Side-chain substitutions in a minibinder for dihydrofolate reductase

The target is a bacterial dihydrofolate reductase: MTSPPNSPALTLIVALSENRVIGREGDMPWRQSGDLKRFKALTMGHPILMGRKTFESIGRPLPGRRMIVVTRQSTLAGAPEVCHSLPEAIAAAQSVTTEHADQAPFVIGGGEIYRLALPLADRIYLTRIHATIDGDTHFPDLPEGQWRQVSRERHPADSRNQYDYSFEEWTRIAPAADQ

The starting minibinder is: MREYSINEFFFLVHMLRSDSQAPAIERLADNPDAAFRYFQRFRERGLSPEEARAEVAAKLAAR

The two are predicted to dock like this:
């Protein structure tokens, strides 16, 4: 029996507008039931890594997901697990062994944590909200030539989703054997 | 007491439901403003956020 081949991939999961807004005044600037269902389905059973502001917006533990908050504060009220850097949080997420091997951690925000995580990530689950929305927090641009969209699925707005939206999956392009 | 926005309420209802509460979530998604008004009224009566969410779910299930 072989061990799992590699360390768990780091995944970003994000919903963003056409102008890359992910937040406004500490809140999501949309109601998209379809996105929330996908978020839950994809993250269930995985460690979720987040910054302080994102944790404070949630305000409590989420069932079935190990929450790890990245902050420089020594304590944070209500936080189940605190780390002081993203590499530390990733290492903590990877400490689970046989029964939970290969549980890939998901980074769920906010903007600063996404910026720090993007160079380390192998995959992005991205929901594109097909609207231009005023906001104060943005998802970073993907560096040219480093990411490939592997799928896209468009969904229309309806009574449960304010805007048209697409589920996109992006993966990091493997480095060429170029020396 | 910090109060939830409608969007935070909507997020938490989706994240915290059990499978048995799926019908209530569907009704909430169809009528989010009404569900949020019930939530706010329960909060004003002193229920905790968790208690208020449970009462909203129960009210929607009874319809």
């Amino acid at each position: 029996m072989t061990s799992p081949p590699n360390s768990p991939a780091l995944t970003l999961i994000v919903a963003l507008s056409e102008n890359r807004v992910i937040g406004r005044e500490g809140d999501m600037p949309w109601r998209q039931s379809g996105d929330l269902k996908r978020f839950k389905a994809l993250t269930m059973g995985h460690p979720i890594l987040m910054g302080r502001k994102t944790f404070e917006s949630i305000g409590r533990p989420l069932p079935g997901r190990r929450m790890i908050v990245v902050t420089r504060q020594s304590t944070l009220a209500g936080a189940p697990e605190v780390c002081h850097s993203l590499p530390e949080a990733i290492a903590a997420a990877q400490s689970v062994t046989t029964e939970h091997a290969d549980q890939a951690p998901f980074v769920i925000g906010g903007g600063e944590i996404y910026r720090l995580a993007l160079p380390l990530a192998d995959r992005i689950y991205l929901t594109r909200i097909h609207a231009t929305i005023d906001g104060d927090t943005h998802f970073p641009d993907l560096p040219e030539g480093q990411w490939r969209q592997v799928s896209r699925e468009r969904h229309p707005a309806d009574s449960r989703n304010q805007y048209d939206y697409s589920f996109e999956e992006w993966t990091r392009i493997a480095p060429a054997a170029d020396q | 007491m910090r109060e939830y926005s409608i969007n935070e309420f909507f997020f938490l209802v989706h994240m915290l439901r059990s499978d048995s509460q799926a019908p209530a979530i569907e009704r909430l998604a169809d009528n989010p403003d009404a569900a949020f008004r019930y939530f706010q009224r329960f909060r004003e009566r002193g229920l905790s956020p968790e208690e208020a969410r449970a009462e909203v779910a129960a009210k929607l299930a009874a319809r």

All structures here, and all gains or losses in binding, are computed rather than measured.

Does M15Q weaken or strengthen the binder's association with the target? Met15, in the binder's first helix, lies against target Leu36, Phe39, Lys40 and Leu62, and its backbone hydrogen-bonds to Arg65. The substitution is predicted to strengthen it. Glutamine keeps most of that packing and adds hydrogen bonds to Arg65 and the Leu36 backbone, which probably suits this partly polar site. The mutant becomes the current lead.

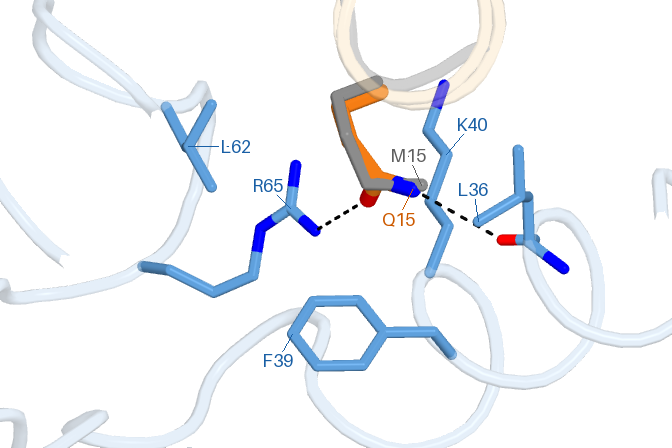
M15Q beside target Leu36, Phe39, Lys40, Leu62 and Arg65, with the old side chain gray, the new one orange and target residues blue. Dashes in these pictures mark polar contacts in a single prediction; some don't hold up in repeat predictions, and the text doesn't count them.

Would R2K/A29E disrupt binding? Binder Arg2 grazes target Gly26 and Ser57, while Ala29, in the second helix, rests on target Arg160. No, predicted binding improves, and both substitutions are kept. Lys2 settles against Ser57, and Glu29 hydrogen-bonds to target Ser33 while staying on Arg160. Either could account for the gain.

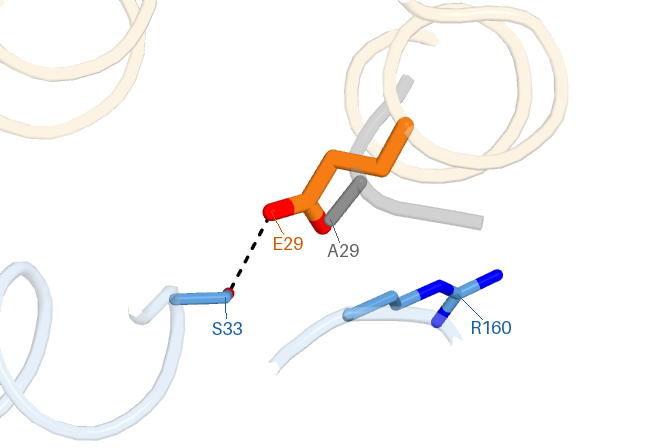
A29E with target Ser33 and Arg160.

Is binding preserved, improved or reduced following K2E? The binder's Lys2 sits in a loop touching target Ser57. Predicted binding is greatly reduced. Glu2 finds no lasting partner, and binder Leu12 loses contact with target Arg60. An acid may be unwelcome so near the target's Glu56.

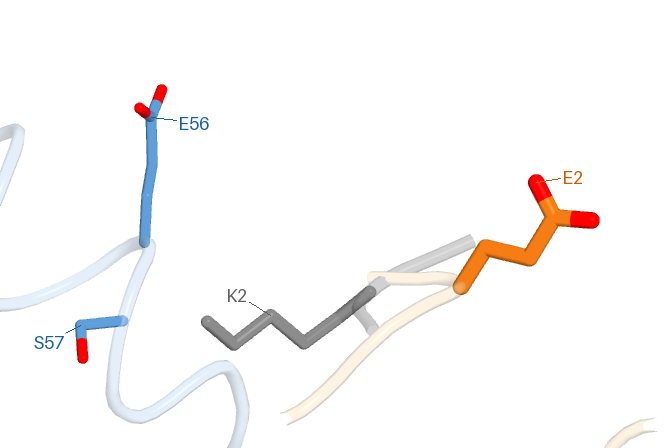
K2E with target Glu56 and Ser57.

Does S18P weaken or strengthen the association? Ser18, in the loop after the binder's first helix, has no consistent contact with the target. In the prediction it does neither, and the lead is unchanged. Proline makes no lasting contact either, and the contacts gained by binder Lys2 and Glu8 bring no clear benefit.

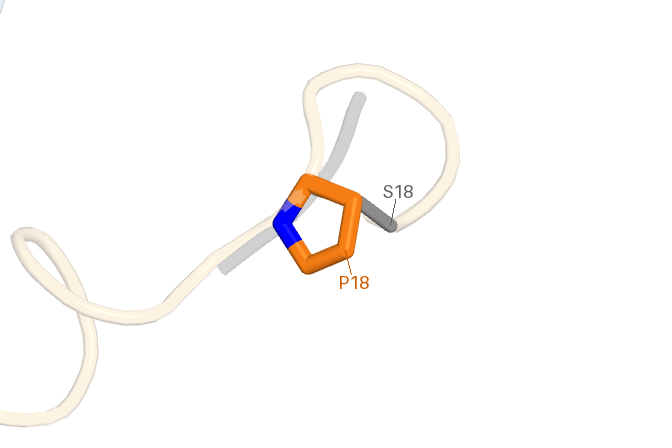
S18P, with no target residue near enough to show.

Would R53I disrupt binding? Arg53, in the binder's fourth helix, is near target Arg60 in the starting model but has no persistent contact in the current lead. No, modelled binding is enhanced, and Ile53 is carried forward. Isoleucine also stays clear of the target, though binder Glu8 now meets target Ser57. Removing a positive charge near Arg60 may help, but direct contacts do not explain the gain.

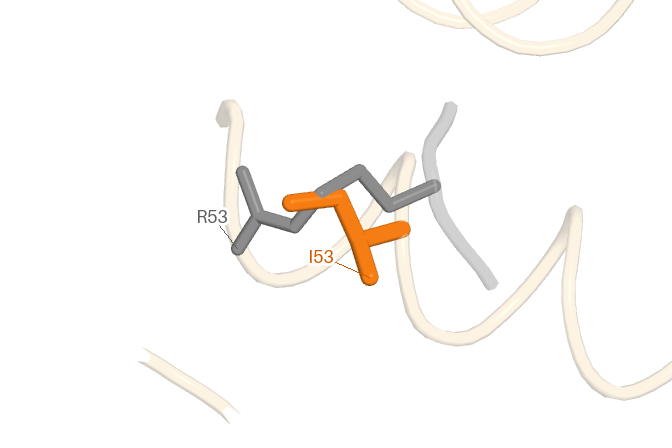
R53I, with no target residue close enough to appear.

Is binding preserved, improved or reduced following E29R? Binder Glu29 hydrogen-bonds to target Ser33 and leans on Arg160. It is predicted to be reduced. Arginine still touches Arg160 but gives up the hydrogen bond and approaches target Lys37, where the like charges probably repel.

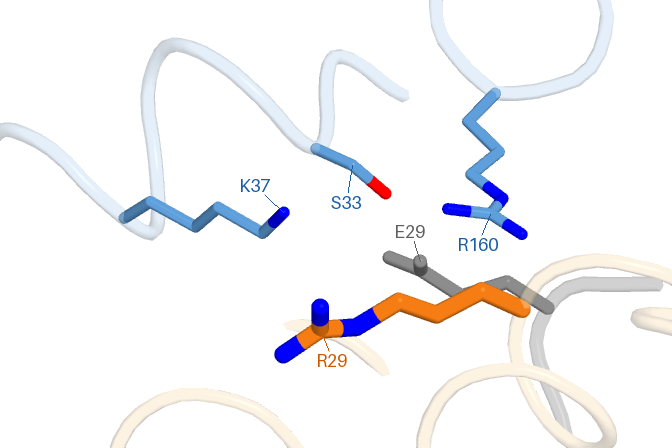
E29R with target Ser33, Lys37 and Arg160.

Does R17E/E26R weaken or strengthen the association? The backbone of binder Arg17 hydrogen-bonds to target Lys40, and binder Glu26 forms a salt bridge with target Arg160. Computed binding stays about the same, so the pair is set aside. Glu17 gains a salt bridge to Lys40, while Arg26 trades its bridge for a backbone hydrogen bond and a like-charge encounter with Arg160. The effects may cancel, or both may be small.

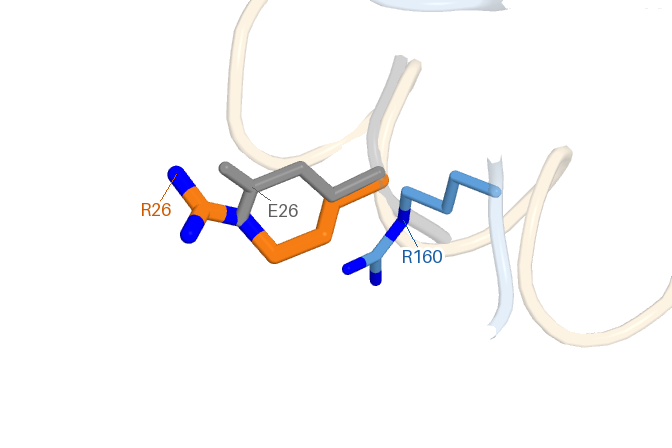
E26R with target Arg160.

Would N7K/F11I disrupt binding? In the binder's first helix, Asn7 hydrogen-bonds to the target backbone at Met28 and Trp30, and Phe11 nestles among target Leu36, Phe39, Ile58 and Leu62. Yes, predicted binding is severely disrupted. Lys7 merely rests against Trp30, and Ile11 reaches only Met28. Both the lost hydrogen bonds and the vacated hydrophobic patch are plausible causes.

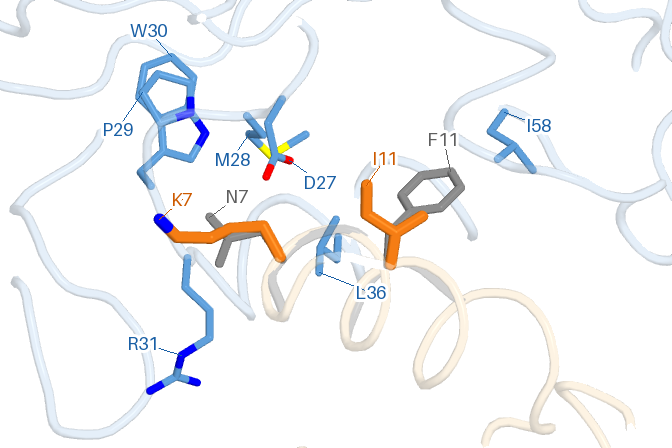
N7K/F11I with target Asp27 through Arg31, Leu36 and Ile58.

Is binding preserved, improved or reduced following E29K? The current lead still has Glu29 against target Ser33 and Arg160. Modelled binding is reduced. Lysine loses the Ser33 hydrogen bond and brings its charge close to target Lys37 and Arg160. Together with the arginine mutant, this suggests that the basic patch disfavors a positive residue here.

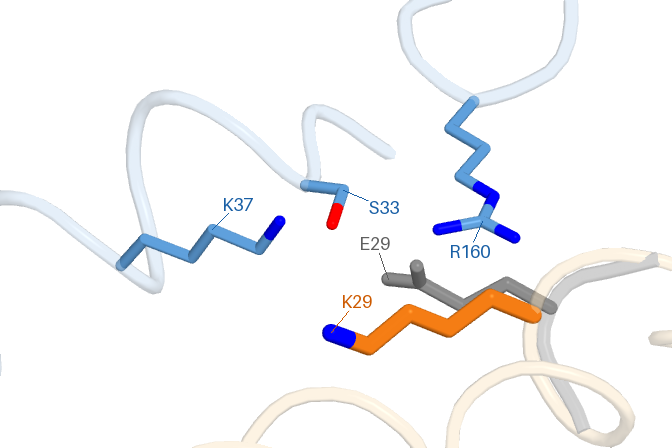
E29K with target Ser33, Lys37 and Arg160.

Does E26W weaken or strengthen the association? Binder Glu26 lies along target Arg160 and pairs with its charge. The substitution is predicted to weaken it sharply. Tryptophan contacts target Lys37 and Arg160 without a salt bridge. The cause could be the missing charge or a bulky ring that fits poorly on this polar surface.

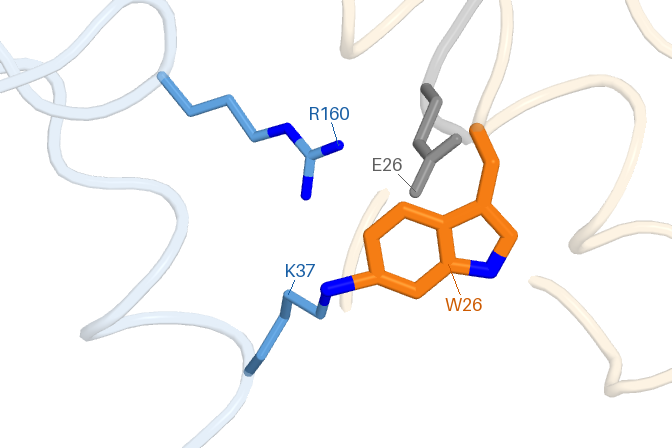
E26W with target Lys37 and Arg160.

Would E26Q disrupt binding? It replaces the same binder glutamate, the partner of target Arg160, with a neutral side chain of similar size. No, predicted binding looks undisturbed, and the lead keeps Glu26. Glutamine stays against Arg160 without the salt bridge, so tryptophan's penalty more likely comes from its bulky ring than from the lost charge.

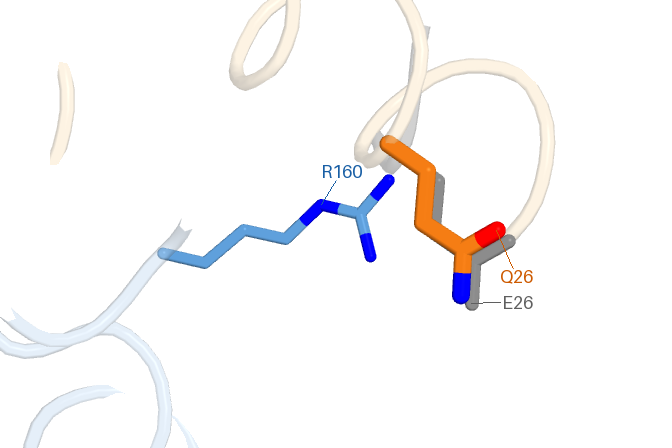
E26Q with target Arg160.

Is binding preserved, improved or reduced following L12Q? Leu12, in the binder's first helix, presses against target Arg60. Computed binding is much reduced. Glutamine hydrogen-bonds to the backbone of target Ile58 but leaves Arg60, and binder Tyr4 loses its own bond to Ile58. Binder Lys2 and Glu8 also shed contacts. The new bond apparently cannot replace leucine's nonpolar packing.

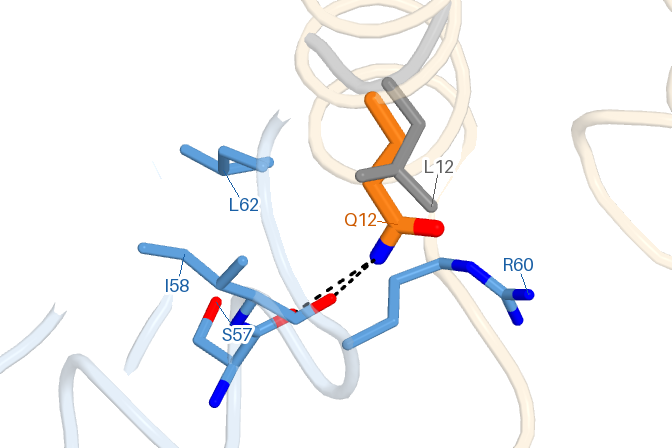
L12Q with target Ser57, Ile58, Arg60 and Leu62.

Does R17M/S18P weaken or strengthen the association? Binder Arg17 makes a backbone hydrogen bond to target Lys40, which binder Ser18 only brushes. The pair strengthens predicted binding and joins the current lead. Contacts at both positions are unchanged, so they do not explain why. Since S18P alone is neutral in an earlier lead, removing the positive charge near Lys40 may be what helps, perhaps alongside a stiffer loop.

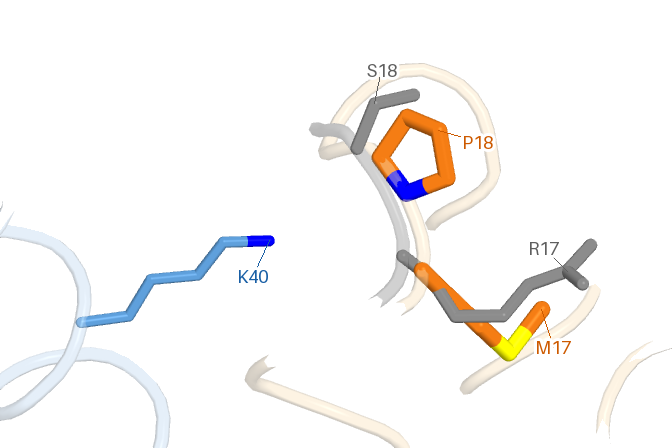
R17M/S18P with target Lys40.

Would F11Y disrupt binding? The binder's Phe11 ring sits among target Leu36, Phe39, Ile58 and Leu62. Yes, binding is expected to suffer. Tyrosine keeps most of those neighbors but exchanges Leu62 for target Met28. Its hydroxyl is probably hard to accommodate in such a hydrophobic site.

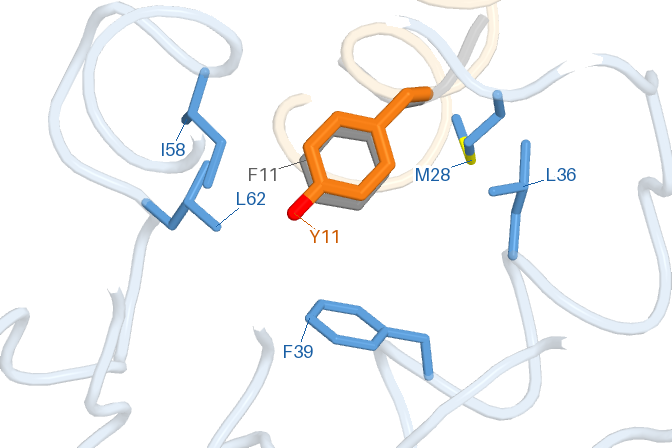
F11Y with target Met28, Leu36, Phe39, Ile58 and Leu62.

Is binding preserved, improved or reduced following N7M/Q15E? Binder Asn7 hydrogen-bonds to the target's Met28 backbone, and binder Gln15 to target Arg65 and the Leu36 backbone. Predicted binding falls steeply. Met7 lies against target Asp27 and Arg31, and Glu15 forms a salt bridge with Arg65, but the bonds to Met28 and Leu36 are gone. Neither new side chain can donate a hydrogen bond as an amide does, which may matter at either position.

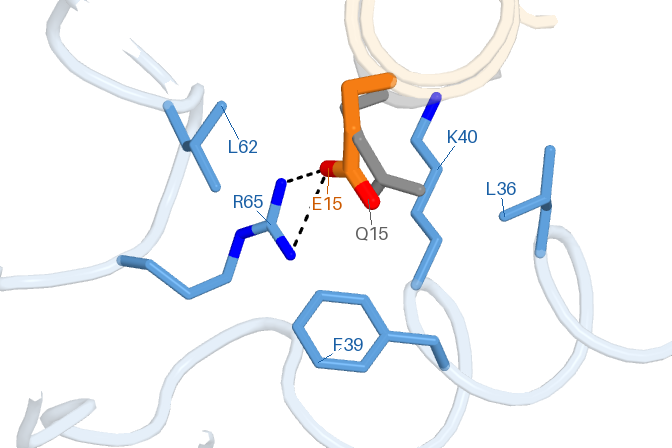
Q15E with target Leu36, Phe39, Lys40, Leu62 and Arg65.

Does S5T/P32D weaken or strengthen the association? Binder Ser5 hydrogen-bonds to target Asp27, and Pro32, in the binder's third helix, touches target Arg31. The modelled association is far weaker. Thr5 keeps the hydrogen bond, but Asp32 leaves Arg31 and only skims target Ser159. Binder Asp19 and Glu26 also lose their salt bridges to target Lys40 and Arg160. The binder may have shifted, though neither substitution can be singled out.

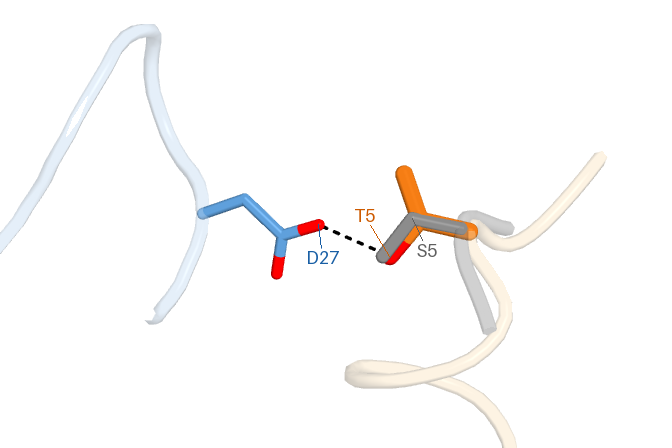
S5T with target Asp27.

The best design carries R2K/M15Q/R17M/S18P/A29E/R53I and is predicted to bind far better than the start, with a confidently modelled interface: MKEYSINEFFFLVHQLMPDSQAPAIERLEDNPDAAFRYFQRFRERGLSPEEAIAEVAAKLAAR

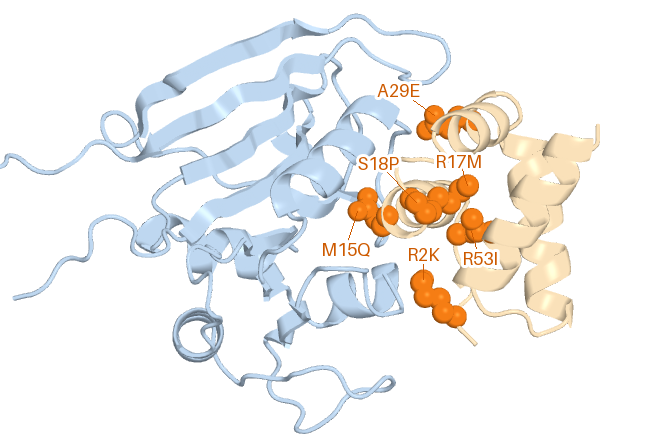
The whole final complex, with the target pale blue, the binder pale orange and side chains that differ from the start as orange spheres.

Against this target, the predictions favor a first helix that combines nonpolar packing with hydrogen bonds to the target backbone. The binder does best with Phe11 on the target's Leu36, Phe39, Ile58 and Leu62 patch, Leu12 against target Arg60, and Gln15 linking target Leu36 and Arg65. More polar replacements at positions 11 and 12 fare poorly. Binder Ser5, Asn7 and Pro32 also seem worth keeping, although that evidence comes only from double mutants.

Facing the target's Ser33, Lys37 and Arg160, the predictions prefer glutamate to lysine or arginine at binder position 29, and glutamate or glutamine to tryptophan at 26. They also favor isoleucine over arginine at 53 and the Met17 and Pro18 pair in the binder's loop. Shedding positive charge does not help everywhere, however: binder position 2, near target Glu56, does far better with lysine than with glutamate.